Shaping a minibinder against a DUF2147 protein

The surface covered by this binder consisted mostly of beta strands, with exposed hydrophobic side chains, several acidic groups and a strand edge open to backbone pairing. It belonged to a DUF2147 domain-containing protein from an unclassified Devosia. All structures and effects on binding described here were computed, and none was measured.

Target sequence: MLKAIAWGLVTMLLSMVPEWAKAEEPALAGRWTSADRSSVIEIAGCADMAGALCATVLADKPAAGEPSLAGKLVGVNFAPIRGGWAGQILTGDGSALPATITLPNITQLDLKVCMMAVFCDEISYYRVGG

Starting binder, 78 residues: QEFLSEHERVRRRILPILARIIFRRLRRAARSAGLRGPERYRFEAPNLVSEFDEGDIEEAAGEIDDETLERMVAFVAQ

Computed backbone of the complex, before any changes:
């Protein structure tokens, strides 16, 4: 009797896992560096939107005369779509460009950003440990 | 076609120029967001998806229709 109740409680607890107790890290989350290692971005949950991911410059090596973007929010509202994530990249003047992210493998991130829907640039990032 | 109209000759000269302007504006905007990497430009029209570097723009631009050309002119002019 006692053992059957204990197993039933464990089963019920597993079926009632609240969001806070079982956080699943999305494959996109983490730290990513540019091909030349001049920039590291961190992708994590957005502060103001549950279920969406945001991108922040964690560290960079700016070119001479350019300001560092370390700490700056540069990607917002990345939400799952078929085959990846769709969201927006924030430009220096505060405007937004539509963008999509795909992961061709667990170590590579491909970001595609477009103007006029048809003119696109694809930029790859690579996972950093940790 | 061995014979081209004046419209087609002008179009073939203008399209790569406009495309380069648009791609350069896009790259500048991406860099202002802190994005870094080699340029890998794409056209993603409904029936055209191609990946190329800047040197291939003339070939890829040949697939753009007149309606898209008018939109490109309007975009560049703003």
């Amino acid at each position: 009797m006692l053992k059957a109740i204990a197993w039933g409680l464990v089963t019920m607890l597993l079926s009632m896992v609240p969001e806070w107790a079982k956080a699943e890290e999305p494959a996109l989350a983490g730290r990513w560096t540019s091909a030349d290692r001049s920039s590291v971005i961190e992708i994590a949950g957005c502060a103001d939107m549950a279920g969406a991911l945001c991108a922040t410059v964690l560290a960079d090596k700016p070119a001479a005369g350019e300001p560092s973007l370390a700490g700056k929010l540069v990607g917002v509202n990345f939400a799952p779509i078929r085959g990846g994530w769709a969201g927006q990249i924030l430009t220096g003047d505060g405007s937004a460009l539509p963008a999509t992210i795909t992961l061709p493998n667990i170590t590579q991130l491909d970001l595609k950003v477009c103007m006029m829907a048809v003119f696109c640039d694809e930029i790859s990032y690579y996972r950093v440990g940790g | 076609q061995e014979f081209l109209s004046e419209h087609e000759r002008v179009r073939r000269r203008i399209l790569p120029i406009l495309a380069r302007i648009i791609f350069r504006r896009l790259r500048r905007a991406a860099r202002s967001a802190g994005l870094r990497g080699p340029e890998r430009y794409r056209f993603e029209a409904p029936n055209l998806v191609s990946e190329f570097d800047e040197g291939d723009i003339e070939e890829a631009a040949g697939e753009i229709d007149d309606e898209t050309l008018e939109r490109m002119v309007a975009f560049v002019a703003q």

The binder's first helix laid I22, F23 and L26 on a hydrophobic patch around target M115 and F119, which the third helix also touched. The loop after the first helix placed L35 against target I89 and I123, and the first strand paired with the backbone of target V118, C120 and E122. Each round modified the incumbent, meaning the best design so far.

Round 1 tried G34F in that loop, and predicted affinity decreased sharply. The glycine backbone had hydrogen-bonded to target Y125, whereas the mutant could not be placed reliably. Glycine needs little room and permits unusual backbone angles, and either property may have mattered.

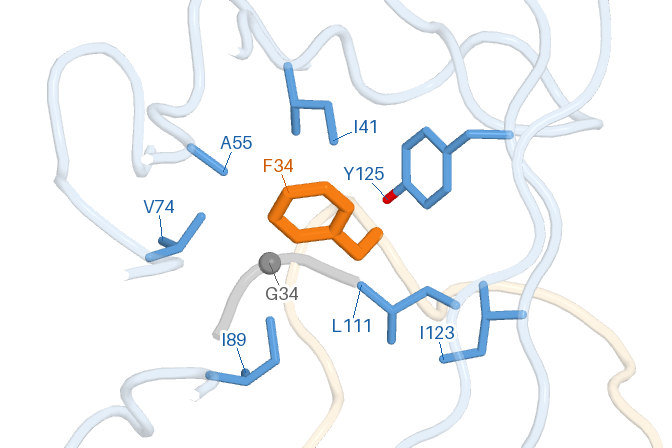
G34F is overlaid on the earlier pose near target I89, I123 and Y125, with the old residue gray, the new one orange and target residues blue. Here and below, any dashes link polar atoms that lie close in one sampled model; some don't hold up in repeat predictions, and the text doesn't count them.

In round 2, E44I on the first strand decreased predicted affinity. Glutamate had formed a salt bridge with target K112 and a backbone hydrogen bond with V118. The binder now adopted a different pose, with isoleucine against target M115, suggesting that the charge pair had helped align the strand.

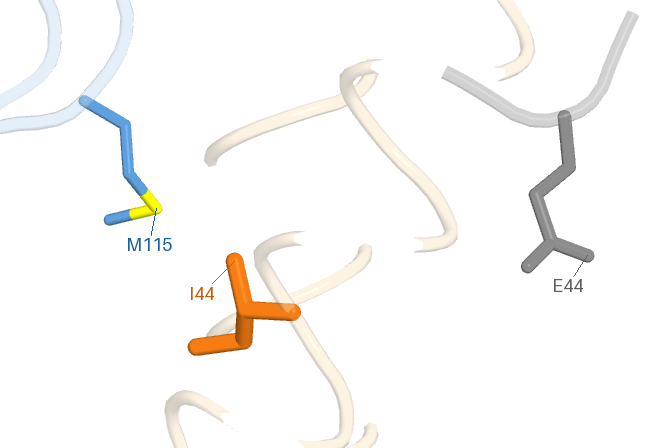
E44I is shown by target M115, with the old binder overlaid on the new pose.

Round 3 made I22L in the first helix, and predicted affinity fell. Leucine kept the contact with target F119 and added M116, but binder Y41 lost its packing against target D121. The two side chains are similarly hydrophobic, so their different branching was a plausible cause.

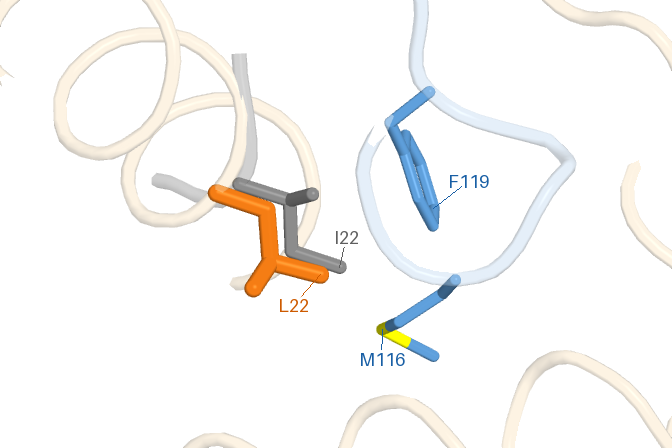
I22L is shown beside target M116 and F119.

Round 4 introduced E39V+R40K where the loop met the first strand, and predicted affinity increased. E39 had only grazed target D121, while valine packed against both D121 and I123. Lysine retained the backbone pairing with target E122 but gave up arginine's salt bridges to D110 and E122 and its hydrogen bond to S124. The loop also lost its backbone bonds to target Y125, while binder P38 gained contact with target A35.

Replacing an acid beside an acidic surface with a compact hydrophobic group may have outweighed those losses, although neither mutation was tested alone. The double mutant became the incumbent.

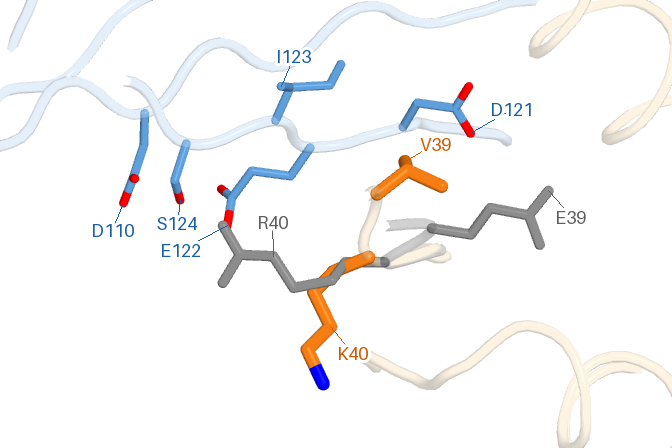
E39V+R40K is shown with target D110, D121, E122, I123 and S124.

Round 5 combined R25T+P38L, in the first helix and loop, and predicted affinity decreased. Threonine still touched target M115. Proline had rested on target A35, but leucine lay against D121, E122 and I123, and binder K40 lost its backbone bond to E122. The new packing may have come at the expense of strand pairing.

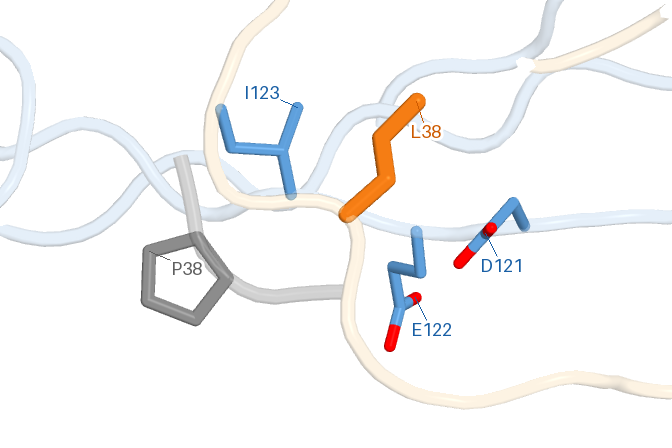
P38L is shown near target D121, E122 and I123, with the old binder overlaid on the new pose.

With A19G+A30V in the first helix, round 6 lowered predicted affinity. Position 19 remained marginal to target F119, and valine made firmer contact with V113, but binder L26 and R71 lost packing on target C114 and M116, respectively. Glycine could have loosened the helix, or valine could have displaced it.

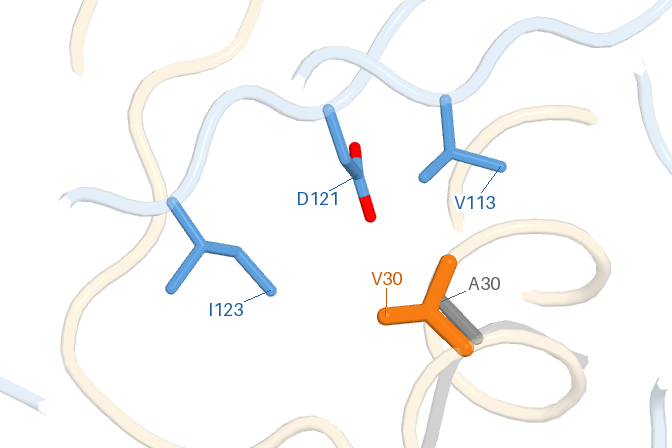
A30V is shown with target V113, D121 and I123.

Round 7 tested V39R+K40R, which decreased predicted affinity. R39 formed a salt bridge with target D121, and R40 recovered those with D110 and E122, but valine's packing on I123 disappeared. Extra charge pairs apparently could not replace that hydrophobic fit, perhaps because exposed charges are already well served by water.

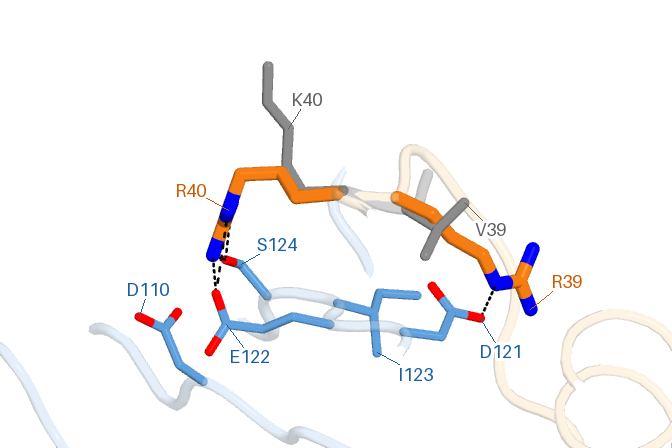
V39R+K40R is shown against target D110 and D121 through S124.

In round 8, L26F in the first helix brought a large decrease in predicted affinity. Leucine had contacted target V113, C114, M115, C120 and D121. Phenylalanine added L97 and F119, yet binder R25, P38 and I64 all lost packing. The ring probably overfilled a site that leucine already fitted.

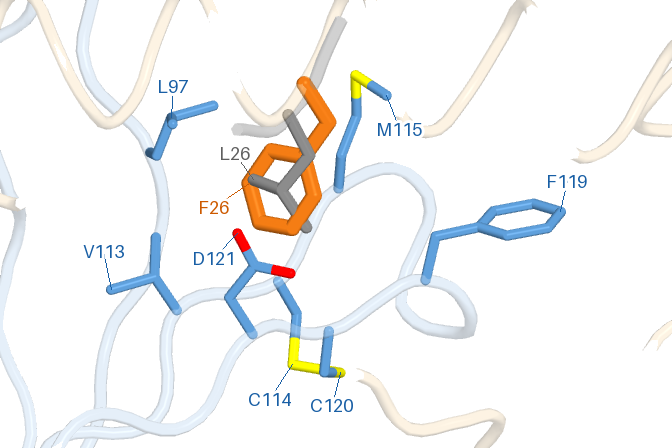
L26F is shown among target L97, V113, M115, F119 and their neighbours.

Round 9 placed R25E+S32P in the first helix, and predicted affinity dropped steeply. Position 25 stayed on target M115, but proline lost serine's hydrogen bond to the backbone of target G92. Binder L35 also left target I89, and K40 lost its strand pairing. Proline lacks an amide hydrogen and may have distorted the helix, though the charge reversal could also have contributed.

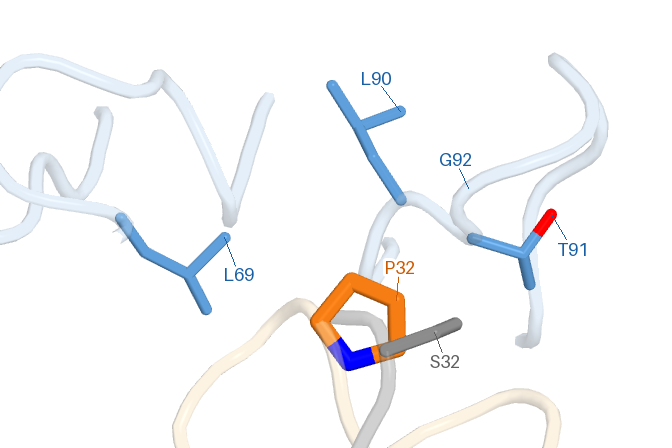
S32P is shown near target L69, L90, T91 and G92.

A33F, late in the first helix, greatly decreased predicted affinity in round 10. Alanine's light touches on target V74, I89, L90 and T91 became full packing, while binder P38 left target A35. These contacts hardly explained so large a penalty, though crowding was one possibility.

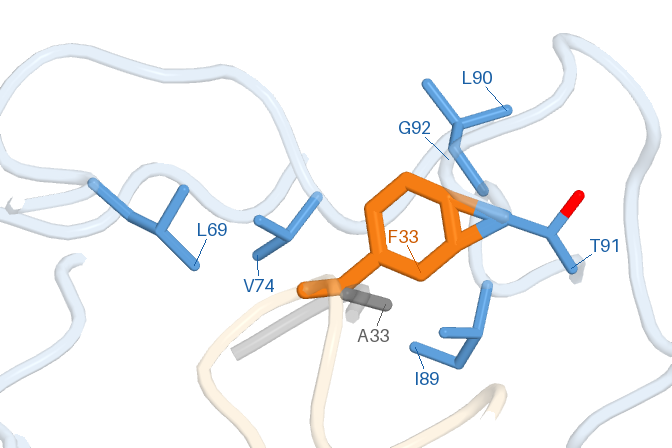
A33F is shown beside target V74, I89, L90 and T91.

Round 11 paired F23Q+L26F, and predicted affinity decreased heavily. Glutamine only brushed target F119, where F23 had packed ring against ring. F26 again reached target L97, and binder R25 and P38 again lost contacts. Since L26F had been costly alone, the share due to glutamine remained unclear.

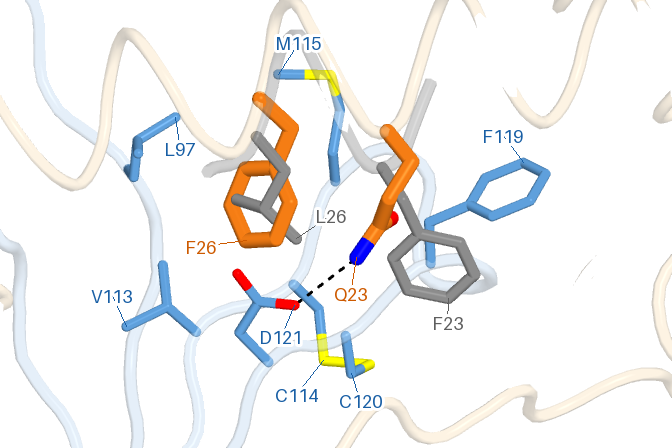
F23Q+L26F is shown with target L97, M115, F119 and D121.

Round 12 tried I22E, and predicted affinity went down. Glutamate touched target M116 as well as F119, but binder I64 left F119 and R71 lost its hydrogen bond to the M116 backbone. A carboxylate probably suited this hydrophobic patch poorly, and the earlier leucine result suggested that shape mattered too.

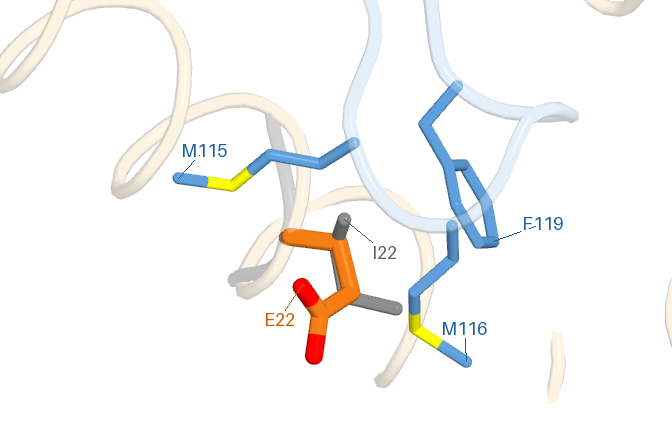
I22E is shown near target M115, M116 and F119.

In round 13, R25K left predicted affinity essentially unchanged. Lysine lay against target M115 as arginine had, consistent with either long, positively charged side chain serving there. The incumbent kept R25.

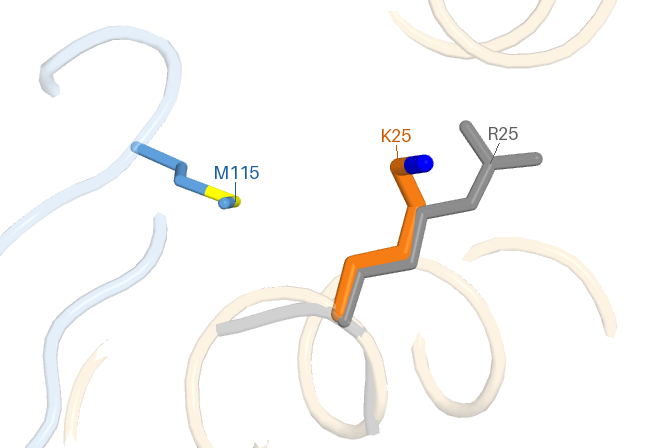
R25K is shown against target M115.

Round 14 joined L35E+F43Y, in the loop and first strand, and predicted affinity decreased sharply. L35 had nestled against target I89, L111 and I123, and F43 against F119, but the mutant had no dependable binding geometry. Burying a charge in leucine's place was a likely cause, although this round could not separate the mutations.

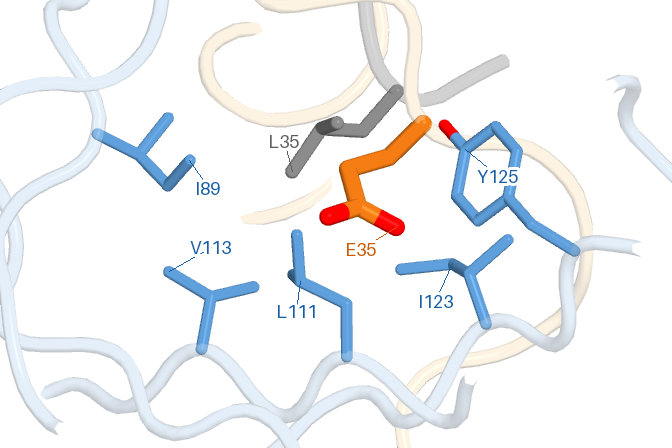
L35E is overlaid on the earlier pose among target I89, L111 and I123.

Round 15 made R36Y in the loop, with little change in predicted affinity. Arginine's salt bridge to target E66 and hydrogen bond to the P67 backbone gave way to packing on target S38, S39, D60 and P62 and a hydrogen bond to D60. The exchange seemed roughly even, and it was not carried forward.

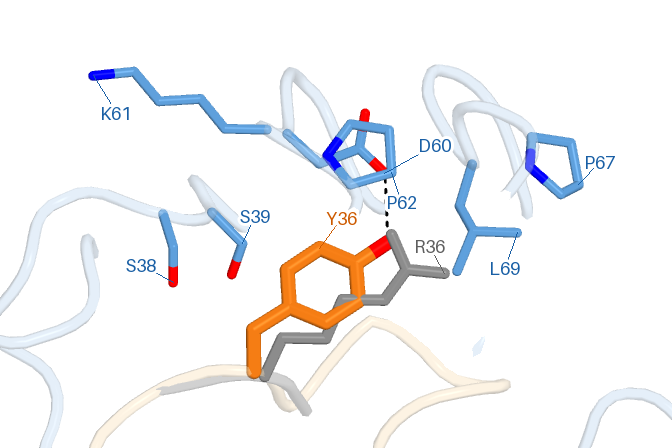
R36Y is shown with target S38, S39, D60, P62 and P67.

For F23Y+E44R in round 16, predicted affinity decreased. Tyrosine preserved the packing on target F119. Arginine kept the backbone bond to target V118 but lost the packing on K112 and C120 and the salt bridge to K112, which paired with binder E51 instead. Together with round 2, this suggested a preference for an acid at position 44, without excluding a cost from tyrosine.

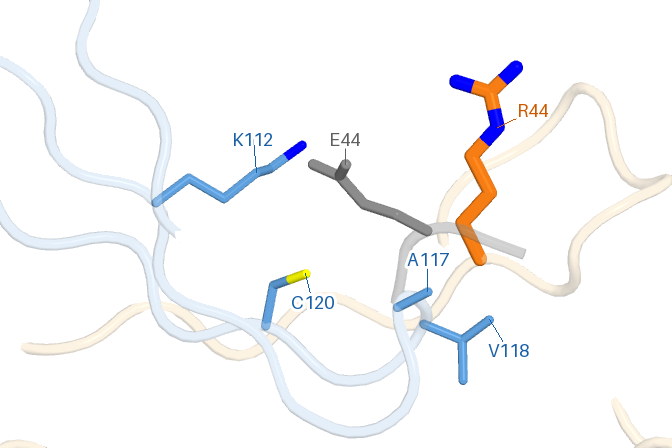
E44R is shown beside target K112, A117, V118 and C120.

Round 17 tested F43Y alone, and predicted affinity increased. Tyrosine kept the contact with target F119 and extended to V118, while binder T68 in the third helix also came onto F119. The slightly longer aromatic side chain apparently improved packing around this patch, which pointed to L35E as the liability in round 14. F43Y joined the incumbent.

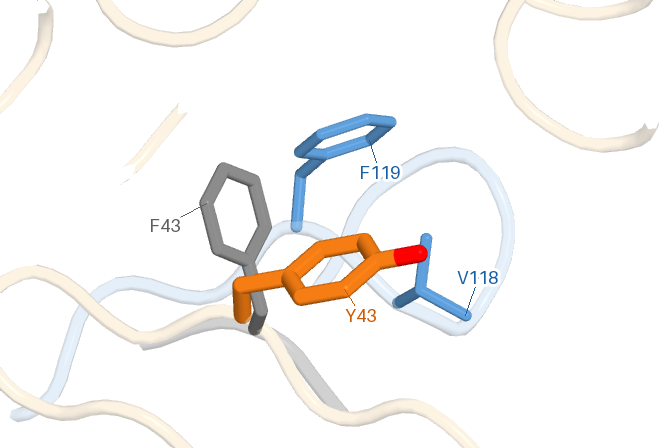
F43Y is shown against target V118 and F119.

In round 18, L48G on the second strand left predicted affinity about level. Neither residue touched the target consistently, and new packing between binder R42 and target K112 brought no evident benefit. The incumbent retained leucine.

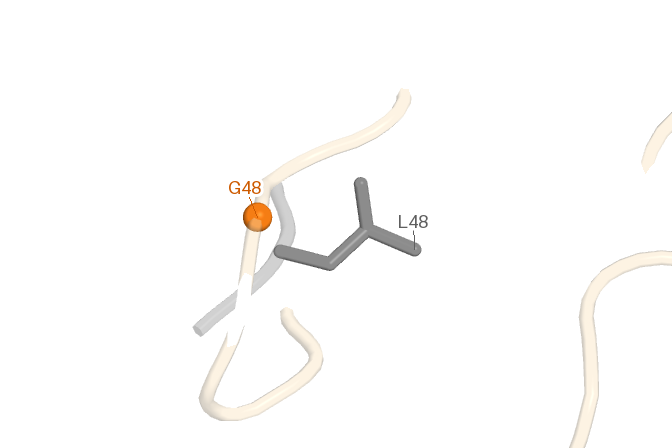
L48G is shown with no target residue near enough to draw.

The best design overall was E39V+R40K+F43Y, with a confidently modelled interface and much higher predicted affinity than the start.

Final sequence: QEFLSEHERVRRRILPILARIIFRRLRRAARSAGLRGPVKYRYEAPNLVSEFDEGDIEEAAGEIDDETLERMVAFVAQ

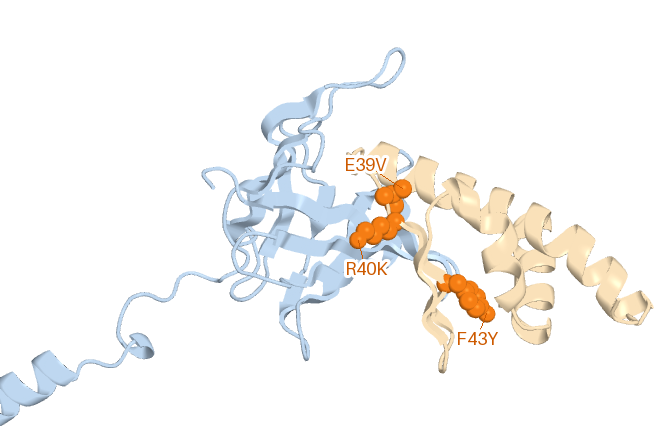
The final complex is shown with the target pale blue, the binder pale orange and the side chains of E39V+R40K+F43Y as orange spheres.

Taken together, the predictions favored closely fitted hydrophobic side chains around a paired strand. On the binder, that meant isoleucine at 22 and an aromatic ring at 23 against target F119, leucine at 26 by V113 and M115, leucine at 35 by I89 and I123, and tyrosine at 43 over V118 and F119. Valine at 39 was favored in company with lysine at 40. Binder positions 40, 42 and 44 supplied the backbone pairing, with glutamate preferred at 44 opposite target K112.

Binder positions 25, 36 and 48 tolerated lysine, tyrosine and glycine, respectively. The predictions argued against bulky rings at 26, 33 and 34, an acid at 22 and probably at 35, and, less certainly, proline at 32. Added packing or salt bridges often failed to raise predicted affinity when they displaced contacts that already fitted.